# Designing a nanobody against a Treponema cofactor biosynthesis domain

The starting design is a 115-residue nanobody that sits against a strand and a neighbouring helix of its target, a dinitrogenase iron-molybdenum cofactor biosynthesis domain-containing protein from Treponema sp.

Target sequence: MADKLVGFASLDGLAVDEHFGHAQYWQIYNFAGDAEFVETRKMPPVCGGSCSENFEPAYQLLKDCKALFVAKIGQSAAAYMLGKGLKVFEAAGSIDRLALAIKEQGLV

Starting design: QVQLQESGGGLVQAGGSLRLSCAVSGITFSEYTMYWYRQAPGKQRELVAIIVDEETTIYADSAKGRFTISRDNTKNTVYLQMDNLKPEDTAVYYCNARRGSLNYWGQGTQVTVSS

All structures and binding effects here are computed, and only experiments could confirm them. Residues are numbered sequentially along each chain, not by an antibody scheme.

The binder's CDR2 lines up with the target strand, its Glu55, Thr57 and Tyr59 forming backbone hydrogen bonds with target Gly93, Ala92 and Glu90, respectively. Binder Ile58 rests against the target's Phe69, Phe89, Leu98 and Leu107, and binder Thr56 against Gly93, Arg97 and Leu98. Along the helix, binder Asp53 forms a salt bridge with target Arg97, while binder Tyr35 and Tyr37 hydrogen-bond to target Gln105. At the other edge, the binder's framework Lys64 reaches target Val88 and Glu90.

Each design adds mutations to the working design, the best so far, and is compared with it. Mutations always refer to the binder.

## The Gln105 region and the binding loops

What does Y35Q+E55P, in CDR1 and CDR2, do?

Result: The pair is predicted to be neutral, so the starting design remains the working design. Tyr35 hydrogen-bonds to target Glu104 and Gln105 and lies against the latter, whereas Gln35 keeps only the Gln105 contacts. Binder Arg98 and Gly100 pick up hydrogen bonds to Glu104, perhaps compensating, and binder Ile50 settles against Gln105. Pro55 retains the backbone bond to target Gly93, as proline still has a carbonyl to offer.

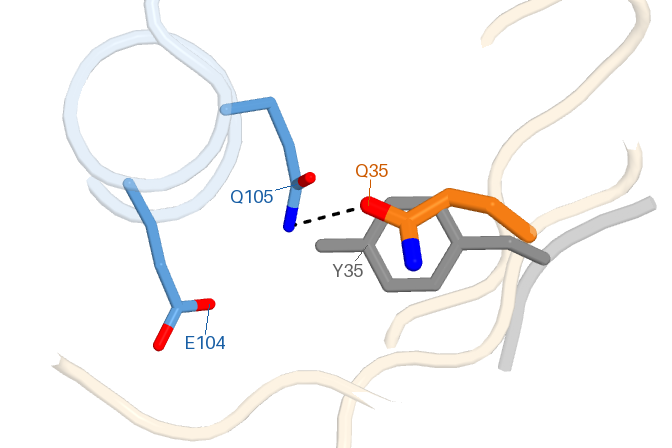
Y35Q near target Glu104 and Gln105, with the old side chain gray, the new one orange and target residues blue. Each close-up shows one of several predicted models, with close polar atoms joined by dashes; the description keeps to bonds found in a majority of the models.

How does T56S+L102D, in CDR2 and CDR3, fare?

Result: A neutral effect is predicted, and neither mutation is kept. Serine lacks threonine's methyl group, and the packing against target Gly93, Arg97 and Leu98 fades to a light touch, apparently at little cost. Binder position 102 has no lasting target contact with either side chain.

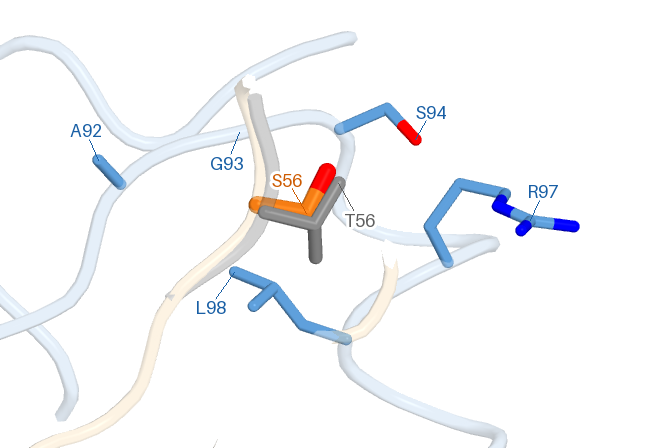
T56S beside target Ala92, Gly93, Ser94, Arg97 and Leu98.

What happens with I50N in CDR2?

Result: This mutation is predicted to be strongly deleterious and is dropped. Ile50 only grazes target Ala101, Gln105 and Leu107, yet with asparagine the binder cannot be placed reliably. A polar amide may suit these largely nonpolar surroundings poorly, or the isoleucine may help support the binder's own surface.

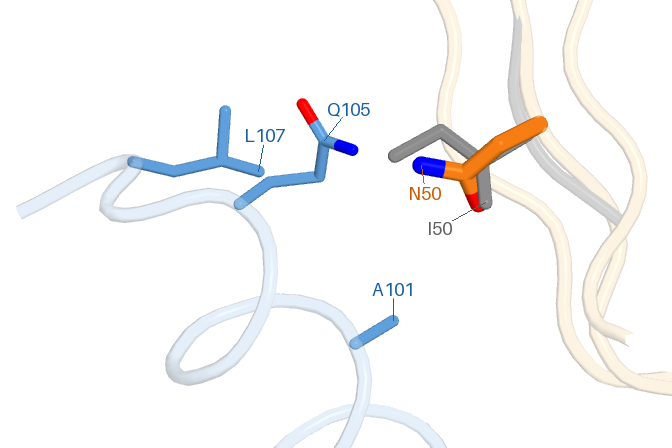
I50N laid onto the working design's pose, near target Ala101, Gln105 and Leu107.

What does L102D do by itself?

Result: It is predicted to be neutral and is not retained. Neither leucine nor aspartate at this CDR3 position engages the target steadily, which probably explains why exchanging a hydrophobic side chain for a charged one matters so little.

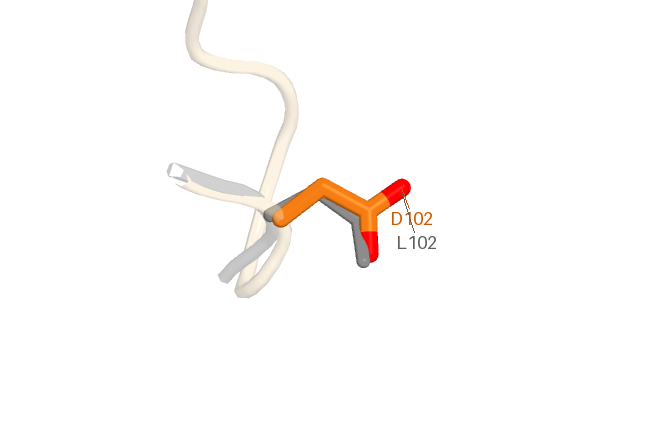
L102D, with no target residue close enough to be drawn.

## The strand pairing and Arg97

What is the effect of Y59M in CDR2?

Result: The prediction is neutral, leaving the working design unchanged. Met59 makes the same backbone hydrogen bond to target Glu90 as Tyr59, and binder Ile50 gains packing against target Gln105. The pairing uses main-chain atoms, so it seems not to need an aromatic ring.

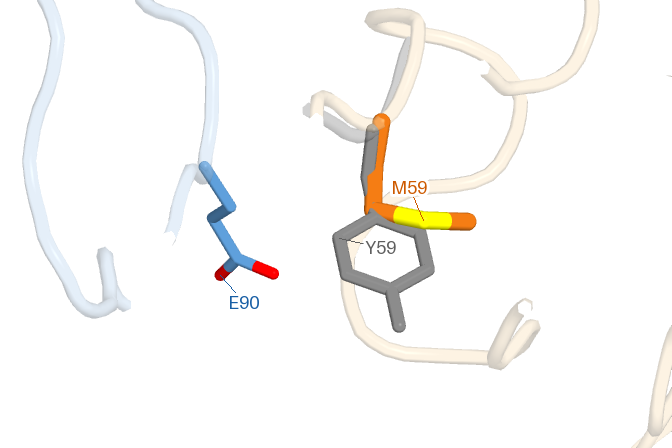
Y59M next to target Glu90.

How does D53N in CDR2 compare?

Result: A large deleterious effect is predicted, so Asp53 stays. Its carboxylate forms the salt bridge with target Arg97, and the asparagine variant has no dependable binding pose. The two side chains are close in size and shape, which points to the negative charge as the important feature.

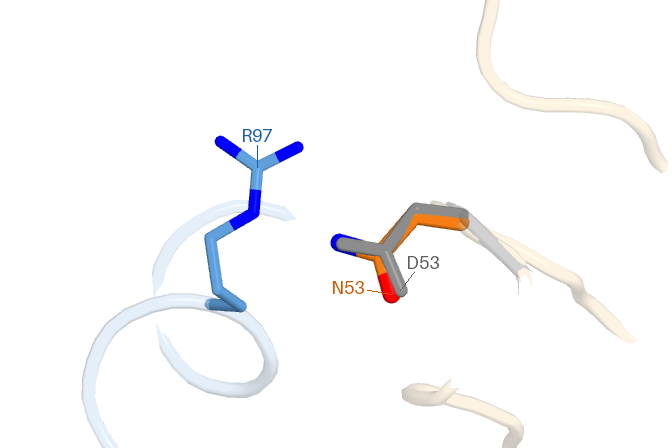
D53N laid onto the working design's pose, beside target Arg97.

What follows from V52P+T56S, both in CDR2?

Result: Together they are predicted to be strongly deleterious and are discarded. Binder Val52 brushes target Arg97 and Ala101, and Thr56 packs nearby, but the variant's position is uncertain. Since T56S was tolerated in another pair, suspicion falls on proline, which could distort the backbone just before Asp53. V52P is not tested alone, however.

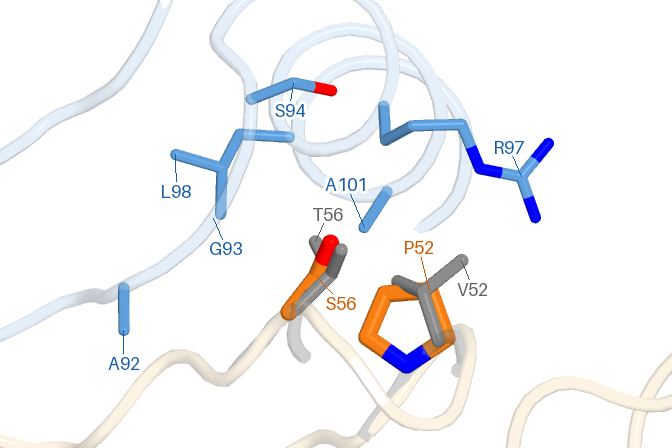
V52P+T56S laid onto the working design's pose, near target Ala92, Gly93, Ser94, Arg97, Leu98 and Ala101.

What does T57S, in the paired stretch of CDR2, do?

Result: It is predicted to be neutral and is not carried forward. Ser57 preserves the backbone hydrogen bond to target Ala92, and binder Ile50 again meets target Gln105. Threonine's extra methyl group appears to add little where the main chain makes the contact.

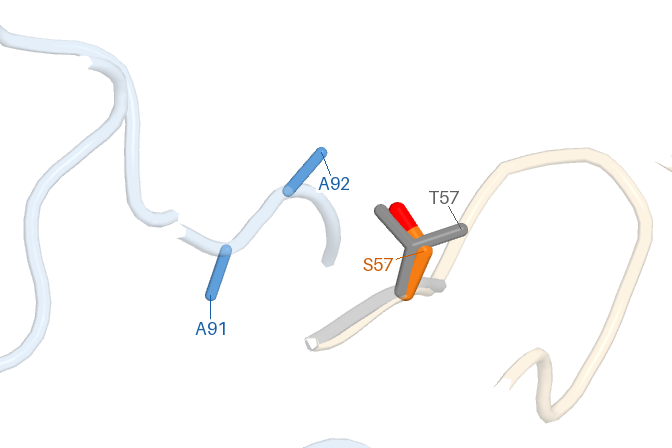
T57S alongside target Ala91 and Ala92.

## The hydrophobic patch and its surroundings

How does I58Y+R98Y, in CDR2 and CDR3, fare?

Result: The combination is predicted to be highly deleterious and is set aside. Binder Ile58 fits against the nonpolar patch of target Phe69, Phe89, Leu98 and Leu107, while binder Arg98 only skims target Glu104 and Gln105. With both tyrosines, no trustworthy pose emerges. A bulky ring bearing a hydroxyl could crowd the patch, though the two mutations cannot be separated.

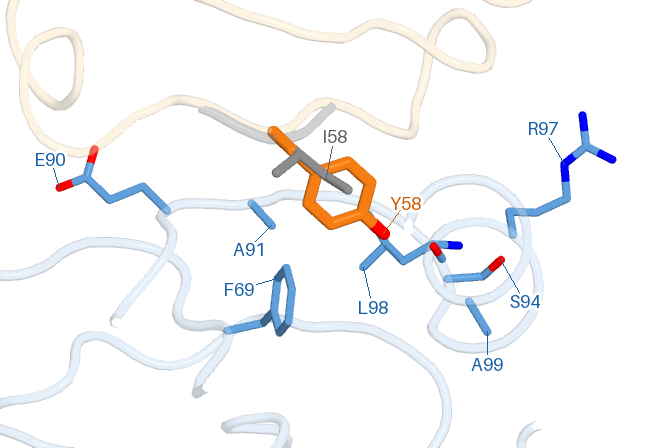
I58Y laid onto the working design's pose, among target residues including Phe69, Glu90, Ala91 and Leu98.

What about Y35F+I58F?

Result: Here too the predicted effect is strongly deleterious, and neither is kept. Phe35 lacks the hydroxyl that Tyr35 offers to target Glu104 and Gln105, and Phe58 brings a rigid ring to the hydrophobic patch. The binder has no reliable placement. Both designs with an aromatic residue at 58 suffer, suggesting that shape matters as well as hydrophobicity, but each carries another mutation.

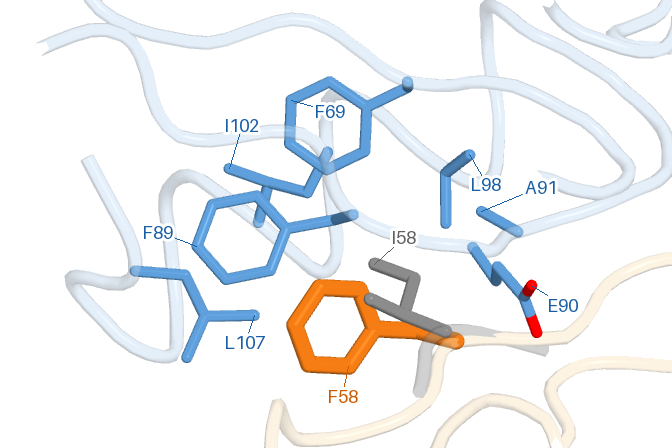
I58F among target residues including Phe69, Phe89, Leu98, Ile102 and Leu107.

What comes of V52R+Y59I in CDR2?

Result: These mutations are predicted to be severely deleterious and are dropped. The binder's light Val52 contacts and its Tyr59 backbone bond to target Glu90 give way to an uncertain pose. Arginine at 52 would put bulk and positive charge near target Arg97, a plausible source of trouble, although the branched Ile59 may also contribute.

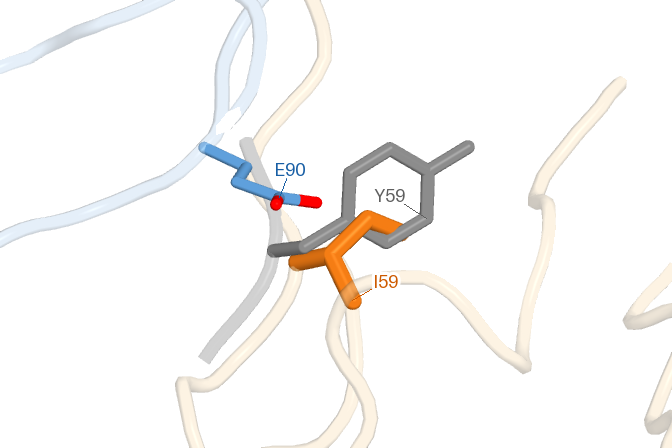
Y59I laid onto the working design's pose, next to target Glu90.

How does I50F+E55R, also in CDR2, perform?

Result: A strongly deleterious outcome is predicted, so the working design stands. No well-defined complex is found. Phenylalanine may be too large for the space that Ile50 occupies beside target Ala101, Gln105 and Leu107. Arginine also reverses the charge at binder position 55, whose backbone pairs with target Gly93, and either mutation could be responsible.

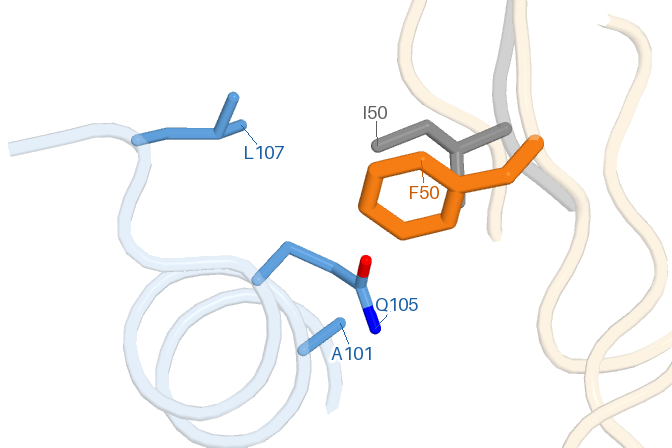
I50F facing target Ala101, Gln105 and Leu107.

What happens with E55L+T56L in CDR2?

Result: The two leucines are predicted to be highly deleterious and are not retained. They replace the binder residues that hydrogen-bond to target Gly93 and pack against Gly93, Arg97 and Leu98. The variant cannot be positioned with confidence, so there are no new contacts to show which leucine is at fault.

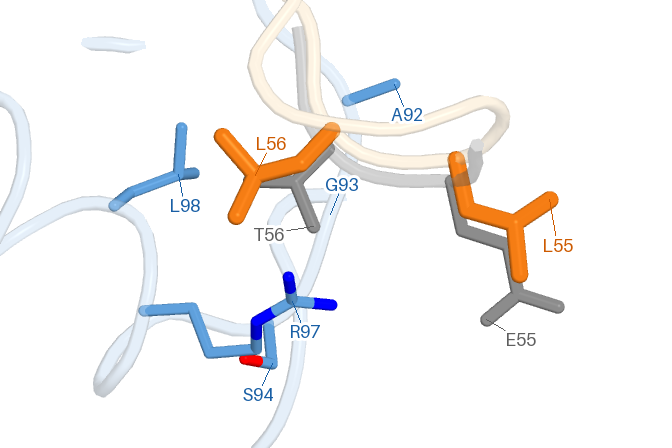
E55L+T56L near target Ala92, Gly93, Ser94, Arg97 and Leu98.

And T56L alone?

Result: It is predicted to be strongly deleterious by itself and is discarded. Once more there is no reliable pose, so this mutation could account for the previous outcome. With serine tolerated and leucine not, the space where the target's Gly93 loop leads into the helix seems to need a small side chain, perhaps one with a hydroxyl.

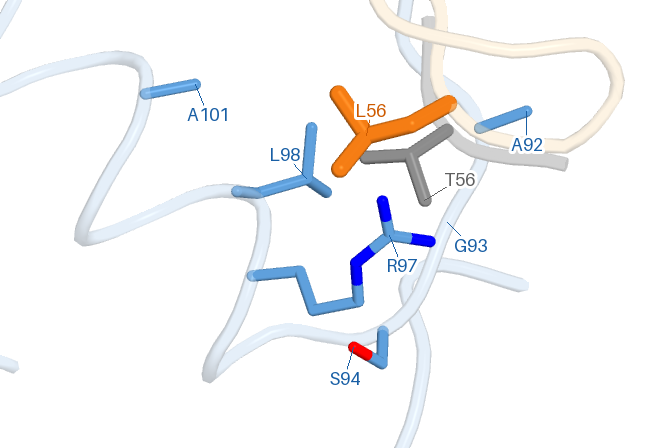
T56L beside target Ala92, Gly93, Ser94, Arg97, Leu98 and Ala101.

## The helix face and the strand edge

What does I50M+Y59F in CDR2 do?

Result: The pair is predicted to be deleterious, though less severely, and is not kept. Met50 packs against target Ala101 and Gln105, which Ile50 only grazes, and Phe59 maintains the backbone bond to target Glu90. These contacts do not explain the decline. Closer packing alone is evidently no guarantee of a better design.

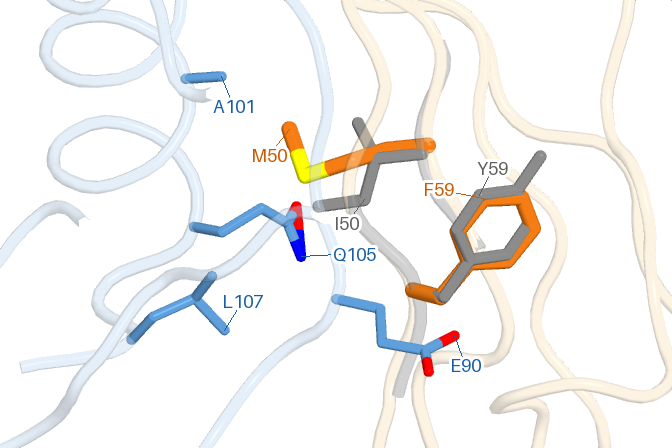
I50M+Y59F with target Glu90, Ala101, Gln105 and Leu107.

How does D53A compare?

Result: Alanine is predicted to be strongly deleterious, and Asp53 again stays. A methyl group cannot form the salt bridge with target Arg97, and the binder's placement becomes uncertain. Asparagine and alanine differ in size and polarity but both lack charge, strengthening the inference that this ion pair anchors the interface.

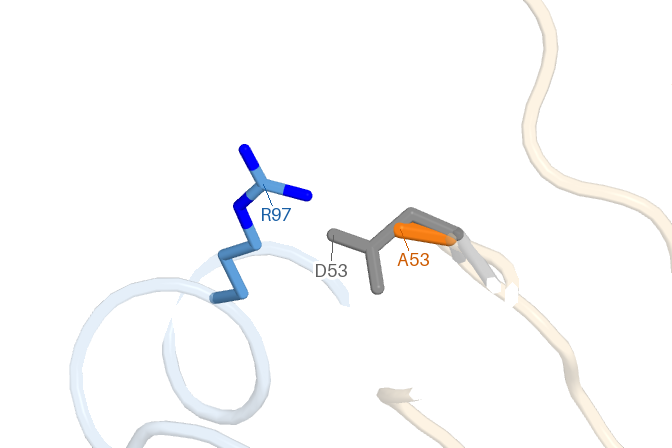
D53A opposite target Arg97.

What is the effect of Y35I in CDR1?

Result: This mutation is predicted to be strongly beneficial, and the variant becomes the working design. Ile35 gives up tyrosine's hydrogen bonds to target Glu104 and Gln105 but still lies against Gln105. Binder Ile50 now packs there too, and the backbone of binder Gly100 hydrogen-bonds to Glu104.

A compact, nonpolar side chain may let the helix sit more comfortably against the binder. The neutral Y35Q+E55P design gained those same Ile50 and Gly100 contacts, however, so they cannot be the whole explanation.

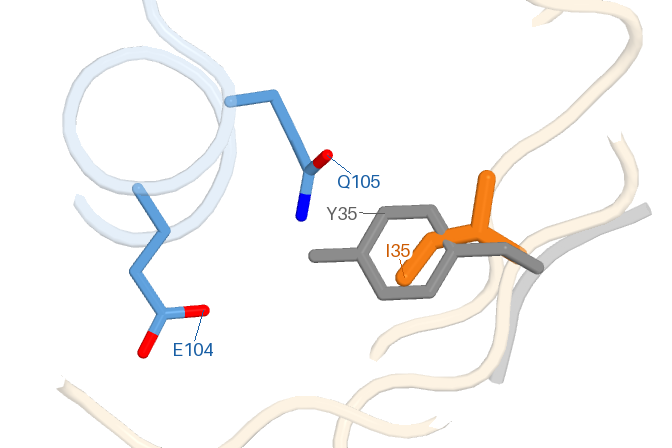
Y35I near target Glu104 and Gln105.

What does Y59H+R98S add to the design carrying Y35I?

Result: The pair is predicted to be beneficial, and both mutations join the working design. His59 keeps the backbone bond to target Glu90. In CDR3, Arg98 hydrogen-bonds to the backbone of target Glu104 in the Y35I design, whereas the shorter Ser98 bonds to Gln105. Binder Ile50 gains packing against target Leu107, while Tyr37 loses its bond to Gln105 and Thr56 its packing against Gly93. The fit seems to adjust modestly, and neither mutation can be credited alone.

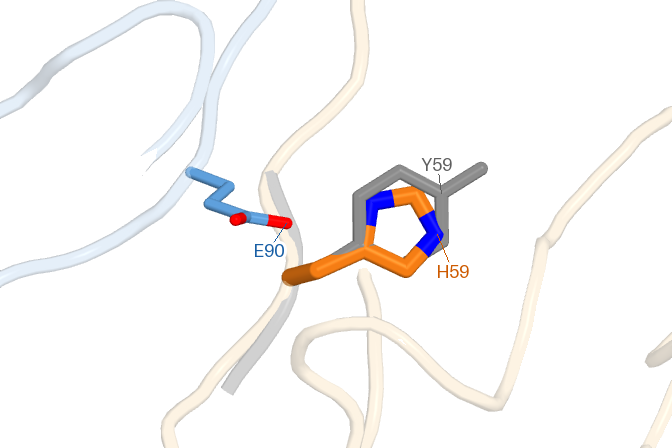
Y59H next to target Glu90.

How does S98P+R99Q in CDR3 fare on top of these mutations?

Result: A large deleterious effect is predicted, so the working design keeps Ser98 and Arg99. Proline has no hydroxyl to bond with target Gln105 and only brushes it, while position 99 has no steady target contact before or after. Binder Lys64 gains packing against target Ile73 and Ala78, and the backbone of binder Gly65 bonds to target Glu90, suggesting a shifted pose. The lost hydrogen bond or proline's backbone constraint may be responsible, though R99Q cannot be excluded.

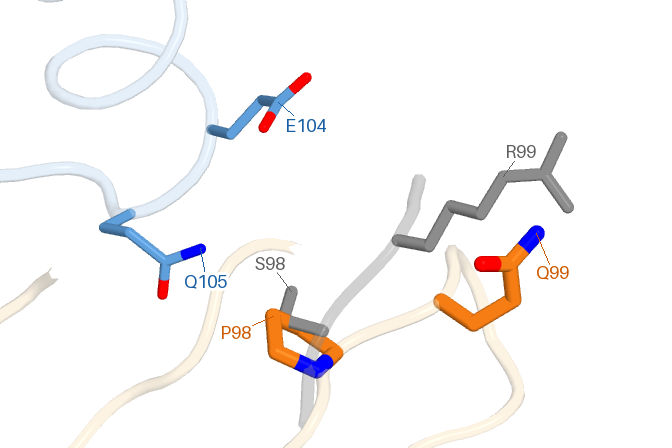
S98P+R99Q near target Glu104 and Gln105.

## The final design

The best design overall carries Y35I+Y59H+R98S. It is predicted to be a large improvement on the start, with a confidently modelled interface.

Final sequence: QVQLQESGGGLVQAGGSLRLSCAVSGITFSEYTMIWYRQAPGKQRELVAIIVDEETTIHADSAKGRFTISRDNTKNTVYLQMDNLKPEDTAVYYCNASRGSLNYWGQGTQVTVSS

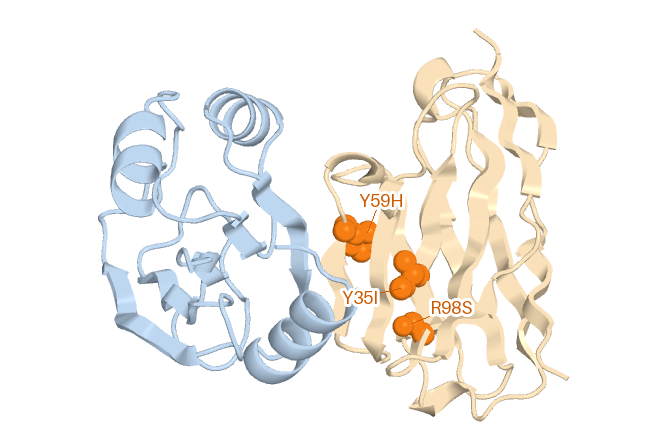
The whole final complex, with the target pale blue, the binder pale orange and side chains that differ from the start as orange spheres.

## What this target wants from a binder

The predictions favor a CDR2 that pairs with the target strand, joining binder positions 57 and 59 to Ala92 and Glu90 through the backbone. Side chains have some freedom here: threonine or serine at 57, and tyrosine, methionine or histidine at 59. Between them, binder Ile58 covers the target's Phe69, Phe89, Leu98 and Leu107, with binder Ala60 also resting on Phe89.

Along the helix, the predictions favor a negative charge at binder position 53 opposite target Arg97, and a small threonine or serine at 56. Around target Gln105, they favor isoleucine at binder positions 35 and 50, with Ile35 giving the clearest single gain. Binder Ser98 supplies a hydrogen bond there, though its predicted benefit is seen only together with His59.

The clearest things to avoid are removing the charge at 53, asparagine at 50 and leucine at 56. Aromatic rings at 50 or 58, methionine at 50, proline or arginine at 52, and proline at 98 are also disfavored, but the evidence comes only from paired mutations.